Researcher: This site mixes aromatic and aliphatic side chains with acidic and basic ones, many of them on loops. How does a small helical binder cover the greasy parts without burying a charge that has no partner? The target is a bacterial ADP-ribosylation/crystallin J1 protein, and the binder has 68 residues.

Target sequence: MNTKTLYRPVGPRELKLIEESGWKAFPPRLPEQPIFYPVMNEEYAIQIARDWNVAASGSGFVTRFDVDAEFLIRYGEQVVGGNVHRELWVPAEELEEFNRHIVGSIEVTQSFFPSPEGAEQQSPGQATKERSPGEEVKDG

Starting binder: RERRRLRRKLEPVLERVAERFGEEAAAQVEERIERVGRVELARRALEAFDARLGELESYEELMAFLHA

In silico complex, binder last:
């Protein structure tokens, strides 16, 4: 069986529900969320989790999971954000079937939390900059 | 035909987004709704977004909702 690795940025509430499923399924969509958006690269998921989920929901997480590649043919890849970001658009009523084609477990690969002050996120290499004057504290 | 009806419903929503969050935010909303390939799904997304719009209080909340 051929699989494709996908990612999904989630907030803390969705992560809790994933955990309660035994790390096997994403939760059903709320009525105001008619589309489920897995993304195709981790860096895009990191951007969403780090930059928006933390601010909106208190924390952000990147999940990774494998899906039957043949099943995914039905969705077609979408390219957004100036042709840099690749994602799939799965109708909410199809999510239950989508979950049944996940192979193995859903895993958390990155976690992001608010920093005390002057949040700084960068740079494995060297010191970063930020509003913090010197050495900053980062969440990573 | 269906796309034109969707567009007519979408434009006032985009105006409200632009007024509250700026033109870049409106462009992001437009991209994620109008590019949905199935028009009925796009309509559902627009209706769901419009219903929630008054509760979104920041650009970050908007972006988190759009990518949720």
């Amino acid at each position: 069986m051929n699989t494709k690795t996908l990612y999904r940025p989630v907030g803390p509430r969705e992560l809790k529900l994933i955990e309660e499923s035994g790390w096997k399924a994403f939760p059903p969509r709320l009525p105001e969320q008619p589309i489920f958006y897995p993304v195709m690269n981790e860096e895009y998921a990191i951007q969403i989790a780090r930059d928006w989920n933390v601010a909106a929901s208190g924390s952000g997480f990147v999940t990774r999971f494998d899906v039957d590649a043949e099943f995914l043919i039905r969705y077609g890849e979408q390219v957004v954000g100036g042709n840099v970001h690749r994602e799939l658009w799965v109708p909410a009523e199809e999510l239950e079937e989508f979950n049944r084609h996940i192979v193995g477990s859903i895993e958390v690969t990155q976690s992001f939390f608010p920093s005390p002050e002057g949040a700084e996120q960068q740079s494995p290499g060297q010191a970063t900059k930020e509003r913090s004057p010197g050495e900053e504290v980062k969440d990573g | 035909r269906e796309r034109r009806r969707l567009r007519r419903k979408l434009e006032p929503v985009l105006e409200r987004v632009a007024e509250r969050f700026g033109e870049e935010a409106a462009a992001q909303v437009e991209e994620r709704i109008e590019r949905v390939g199935r028009v009925e799904l796009a309509r559902r997304a627009l209706e769901a977004f419009d219903a929630r719009l008054g509760e979104l209080e920041s650009y970050e909340e908007l972006m988190a909702f759009l990518h949720a």

Modeller: All the structures and outcomes here are computed, and none is measured. In the starting model, binder helix 2 and the following loop lie against target Tyr37, Val80 and Trp89. Helix 3 covers target Pro34, Ile35 and Pro91, and helix 4 meets target Tyr44, Ile48 and Trp52. Each variant is compared with the incumbent, the best design so far.

Researcher: What does M63R do in helix 4?

Modeller: It ranks lower. Binder Met63 packs against target Trp52, whereas with arginine the model cannot settle on a reliable pose. A charged tip may suit that spot less well than methionine's flexible, nonpolar chain, though there are no dependable new contacts to confirm it.

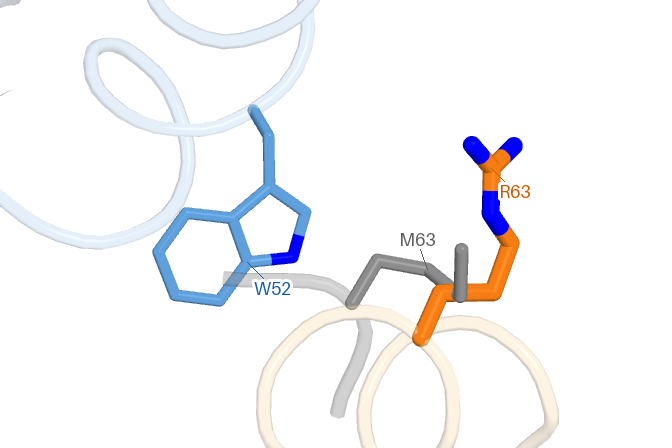
M63R beside target Trp52, with the old side chain gray, the new one orange and target residues blue. Here and below, any dashes link polar atoms that lie close in one sampled model; the text follows the consensus of the predictions, so the two can differ.

Researcher: And E61D, in the same helix?

Modeller: The ranking is about the same. Binder Glu61 has no consistent contact with the target, and the shorter aspartate only grazes target Ala56. The charge is kept and little else changes, so the starting design remains the incumbent.

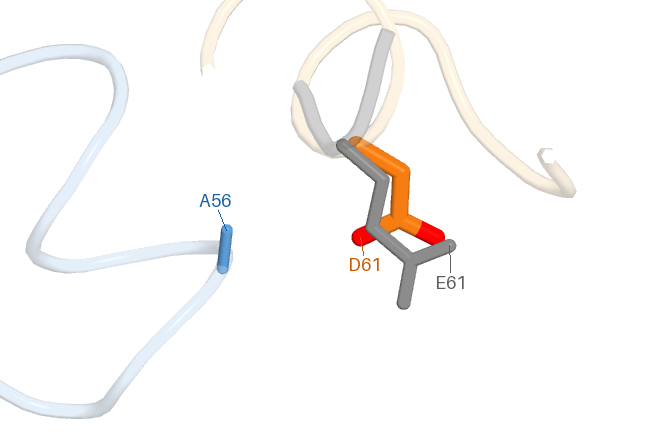
E61D shown with target Ala56.

Researcher: How does R44L fare in helix 3?

Modeller: It comes out roughly level and is not kept. Binder Arg44 rests on target Pro34 and forms a salt bridge with target Glu93. Leucine keeps the packing and gives up the bridge. That ion pair appears dispensable, perhaps because water competes for both charges.

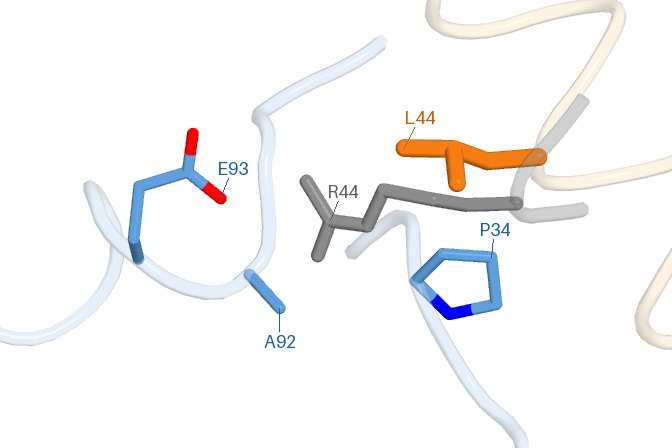
R44L with target Pro34, Ala92 and Glu93.

Researcher: What about V36P, in the loop after helix 2?

Modeller: There is little change in rank, so the incumbent stays. Binder Val36 packs on target Trp89, while proline finds no lasting contact. Elsewhere, binder Leu41 picks up Trp89 and binder Arg35 pairs with target Glu87. Binder Arg38 loses its salt bridge to target Glu94, and binder Ala68 its backbone hydrogen bond to target Arg8. The gains and losses may simply cancel.

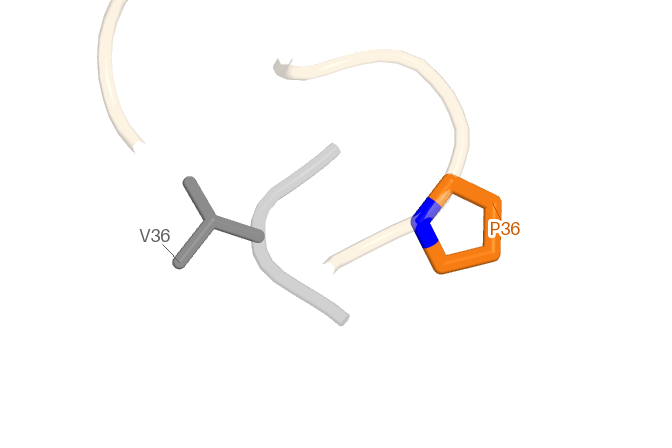
V36P, with the old binder laid onto the new pose and no target residue near enough to draw.

Researcher: What happens with I33W in helix 2?

Modeller: That variant ranks far higher and becomes the incumbent. Binder Ile33 makes no regular contact, but tryptophan reaches target Trp89 and packs against it. The larger ring probably buries aromatic surface that isoleucine cannot reach. The gain comes even though binder Arg35 leaves Trp89 and binder Arg38 loses its bridge to target Glu94.

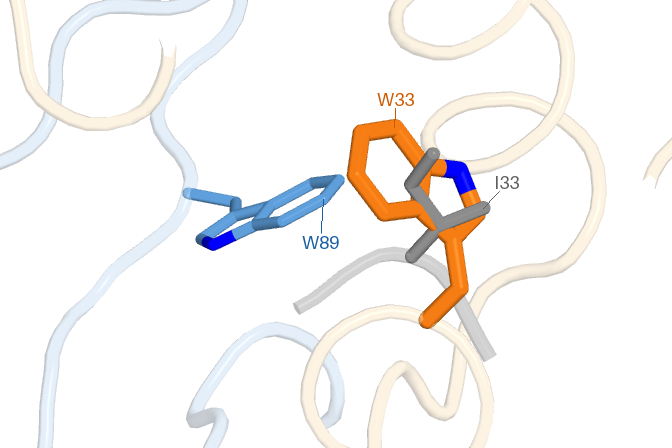
I33W with target Trp89, the old binder laid onto the new pose.

Researcher: With Trp33 in place, how does A64L do in helix 4?

Modeller: Lower than the incumbent. Binder Ala64 sits against target Trp52, and leucine keeps that contact while also touching target Asn53. Touching more is not necessarily fitting better. My inference is that a small side chain lets the helix lie close, while leucine crowds it and brings nonpolar bulk up to a polar residue.

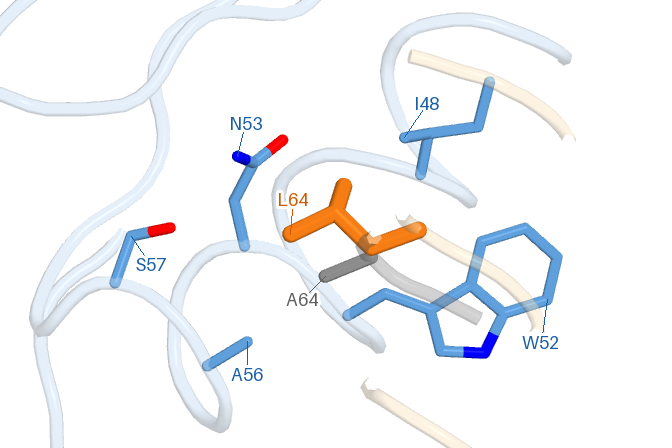
A64L among target Ile48, Trp52, Asn53, Ala56 and Ser57.

Researcher: And L66A, two residues along?

Modeller: This ranks lower too. Both leucine and alanine merely brush target Tyr37, and binder Glu61 gains packing on target Ala56, so the contacts do not explain the drop. Leu66 might support the binder's own fold, but that is conjecture.

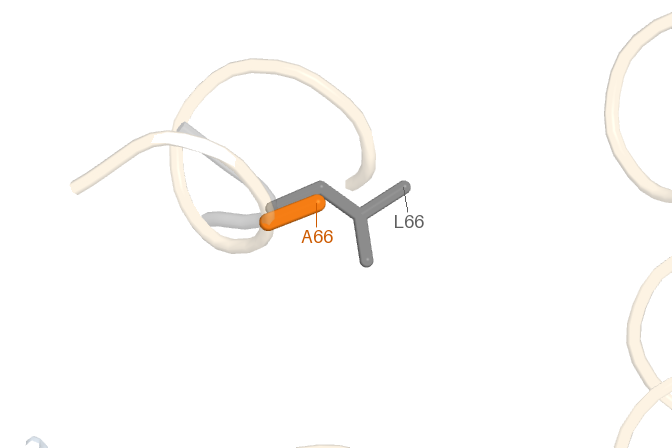
L66A, with no target residue close enough to be drawn.

Researcher: What does M63V give?

Modeller: A far lower rank. Valine still touches target Trp52, as methionine does, and binder Tyr59 now packs there too, but binder His67 loses its hold on that ring. Valine is short, branched close to the backbone and less at home in a helix, so it may change how helix 4 sits. Together with the arginine result, this suggests that the position needs both reach and nonpolar character.

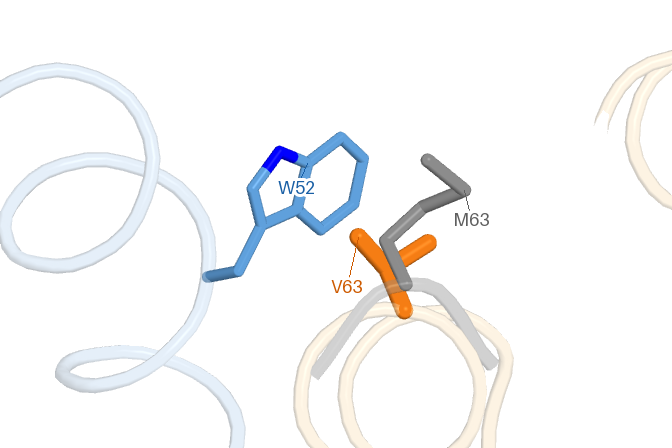
M63V next to target Trp52.

Researcher: How do W33Y, V36I, L41W and H67F fare together?

Modeller: The combination ranks far lower. Binder Tyr33 still packs on target Trp89, but Ile36 loses valine's contact with that ring and only skims target Gln78. Binder Trp41 keeps leucine's partners, target Ile35, Trp89 and Pro91, and spreads to target Tyr75 and Gln78. Binder Phe67 holds target Tyr44 and Ile48 but lacks histidine's contact with Trp52, while binder Phe65 gains target Glu32. Crowding at position 41 and weaker coverage of the target tryptophans are both plausible causes, but no one edit can be blamed.

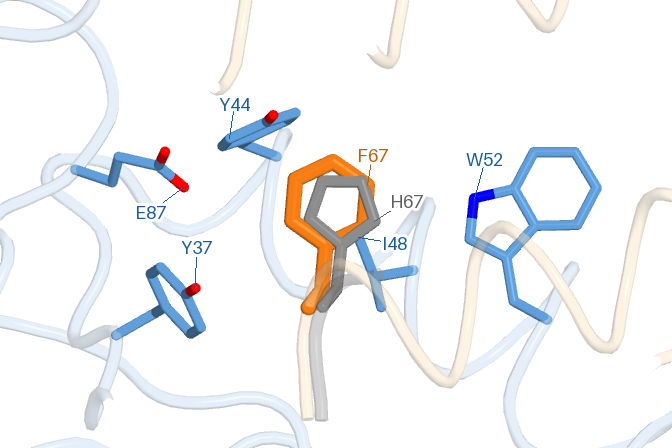
H67F with target Tyr37, Tyr44, Ile48, Trp52 and Glu87.

Researcher: What about R32H in helix 2?

Modeller: It ranks lower. Binder Arg32 lies against target Tyr37 and Trp89 and forms a salt bridge with target Glu87. Histidine packs on Tyr37 and hydrogen bonds to it, but loses the other partners. Binder Ala45 also gains target Ile35, while binder His67 loses target Tyr44. Arginine's length and charge probably let it serve the aromatic rings and the acid at once, which the shorter, mostly neutral histidine cannot do.

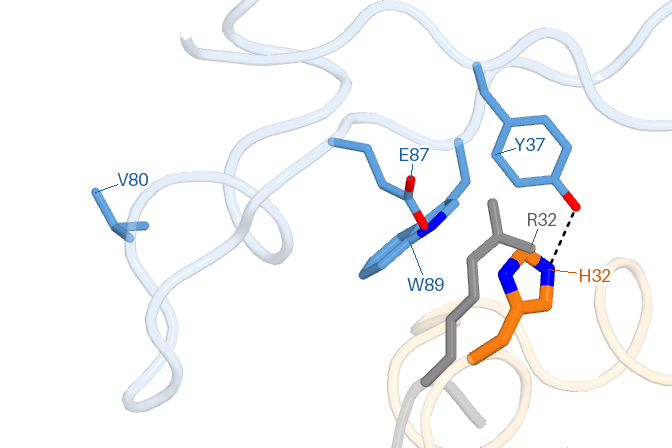
R32H with target Tyr37, Val80, Glu87 and Trp89.

Researcher: And L41Q in helix 3?

Modeller: The variant falls far lower in rank. Binder Leu41 nestles among target Ile35, Trp89 and Pro91, and with glutamine no trustworthy pose emerges. Glutamine is similar in size, so the likely problem is its amide, which would give up water for a largely nonpolar patch.

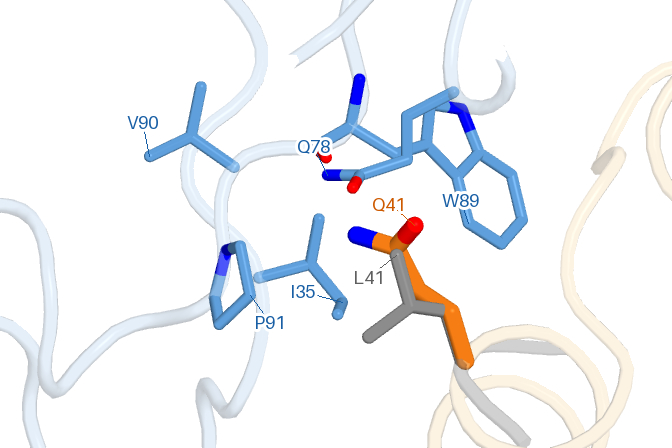
L41Q laid onto the earlier design's pose, with target Ile35, Gln78, Trp89, Val90 and Pro91.

Researcher: What does R1S do at the binder's N-terminus?

Modeller: It ranks higher and takes over as incumbent, alongside Trp33. Neither arginine nor serine keeps any contact with the target, so the interface offers no explanation. Serine may cap the first helix better, or ease repulsion in an arginine-rich stretch.

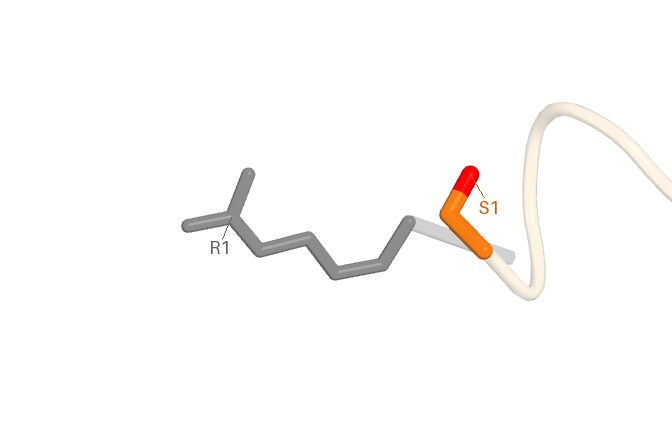
R1S, where no target residue lies near enough to draw.

Researcher: How does the set of P12A, R35N, V36P and R52N do?

Modeller: It ranks higher, and all four edits carry forward. Binder Arg35 only brushes target Val79, Val80 and Gly81, whereas Asn35 makes a backbone hydrogen bond to target Gln78. Pro36 packs on target Trp89, as valine does. Position 12 in helix 1 stays clear of the target, and position 52 in helix 3 hardly touches target Glu32 with either side chain. Elsewhere, binder Ala42 gains Trp89, and binder Ala48 and Phe65 gain Glu32. Binder Ala45 leaves Trp89, and binder His67 loses a hydrogen bond to target Tyr44.

The loop may be better shaped, and removing a proline may steady helix 1, but the credit cannot be divided. V36P alone is neutral in the starting design, which does not settle its role here.

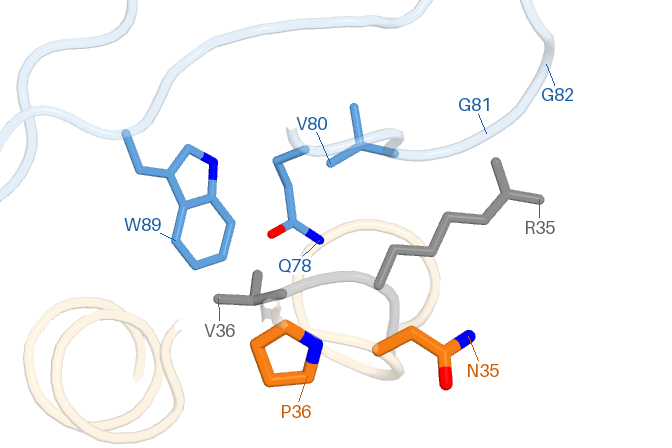
R35N and V36P with target Gln78, Val80, Gly81, Gly82 and Trp89.

Researcher: And G37F, in that same loop?

Modeller: It ranks about even with the incumbent and is not adopted. Binder Gly37 makes a backbone hydrogen bond to target Gln78. Phenylalanine preserves it and adds packing on target Gly76, but binder Leu41 loses target Ile35. The new contact may be offset by that loss.

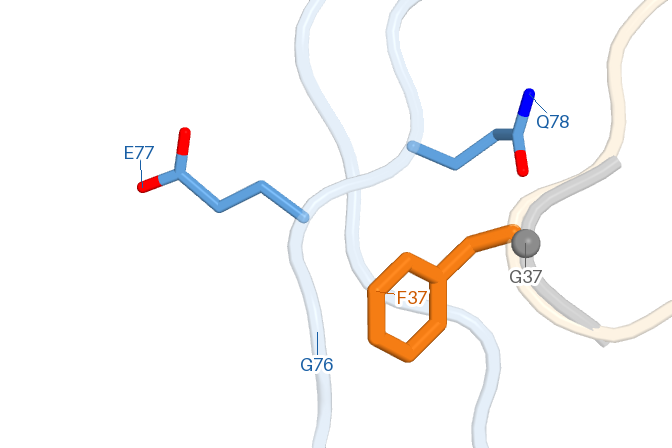
G37F with target Gly76, Glu77 and Gln78.

Researcher: What comes of L41F, A45P, A64P and F65H together?

Modeller: They rank far lower. In the incumbent, binder Leu41 fills its nonpolar patch, Ala45 touches target Ile35 and Ala64 touches target Trp52. Binder Phe65 packs on target Glu32 and Gln33, with a backbone hydrogen bond to Gln33. The variant has no dependable pose. Proline lacks the amide hydrogen that a helix needs, so placing it in helices 3 and 4 could distort both, though this variant cannot separate the causes.

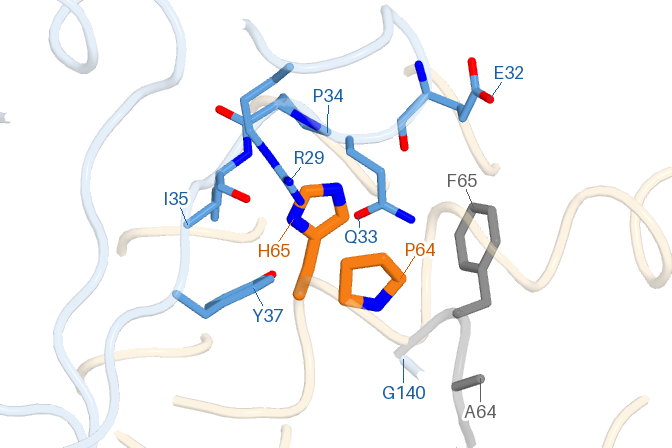
F65H and A64P laid onto the earlier design's pose, with target Arg29, Glu32, Gln33, Pro34, Ile35, Tyr37 and Gly140.

Researcher: What about L41F by itself?

Modeller: Alone, it also ranks far lower. Phenylalanine keeps target Ile35 and Pro91 but loses leucine's contact with Trp89. Binder Pro36 and Ala42 come off Trp89 as well, and binder Ala45 comes off Ile35. The rigid ring seems to prop its neighbours away from the target. This edit is enough for a large drop without the prolines, and it suggests that shape matters here as well as hydrophobicity.

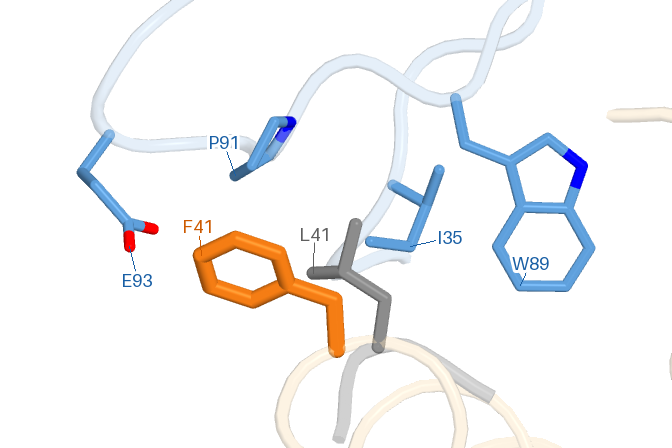
L41F with target Ile35, Trp89, Pro91 and Glu93.

Researcher: Which design is best overall?

Modeller: The one carrying R1S, P12A, I33W, R35N, V36P and R52N. It ranks far higher than the start, and its predicted interface is confident, although whether it really binds is unknown.

Final binder: SERRRLRRKLEAVLERVAERFGEEAAAQVEERWENPGRVELARRALEAFDANLGELESYEELMAFLHA

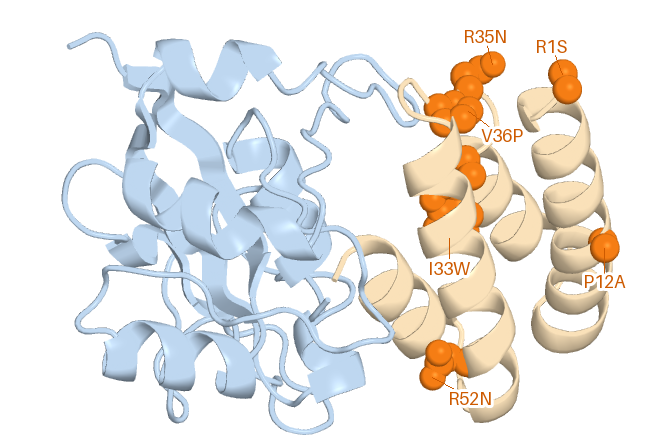
The whole final complex, with the target pale blue, the binder pale orange and the side chains that differ from the start as orange spheres.

Researcher: So what does this target want from a binder?

Modeller: The predictions favor close, well-fitted packing around two target tryptophans. At target Trp89, they favor a large aromatic at binder position 33, as in Trp33, and leucine at 41, which also fits against target Ile35 and Pro91. Nearby, binder Arg32 supplies the length and charge to span target Tyr37 and Glu87, while the binder loop makes backbone hydrogen bonds to target Gln78. At target Trp52, they favor a long, flexible, nonpolar Met63 beside a small Ala64. Binder His67 also packs there, though it is never changed alone.

Binder positions 37, 44 and 61 tolerate the edits tried, while Leu66 and Ser1 are favored despite little or no contact. The predictions argue against polar or aromatic residues at 41, arginine or valine at 63, histidine at 32 and added bulk at 64. Proline is accommodated in the loop but is suspect within the contacting helices.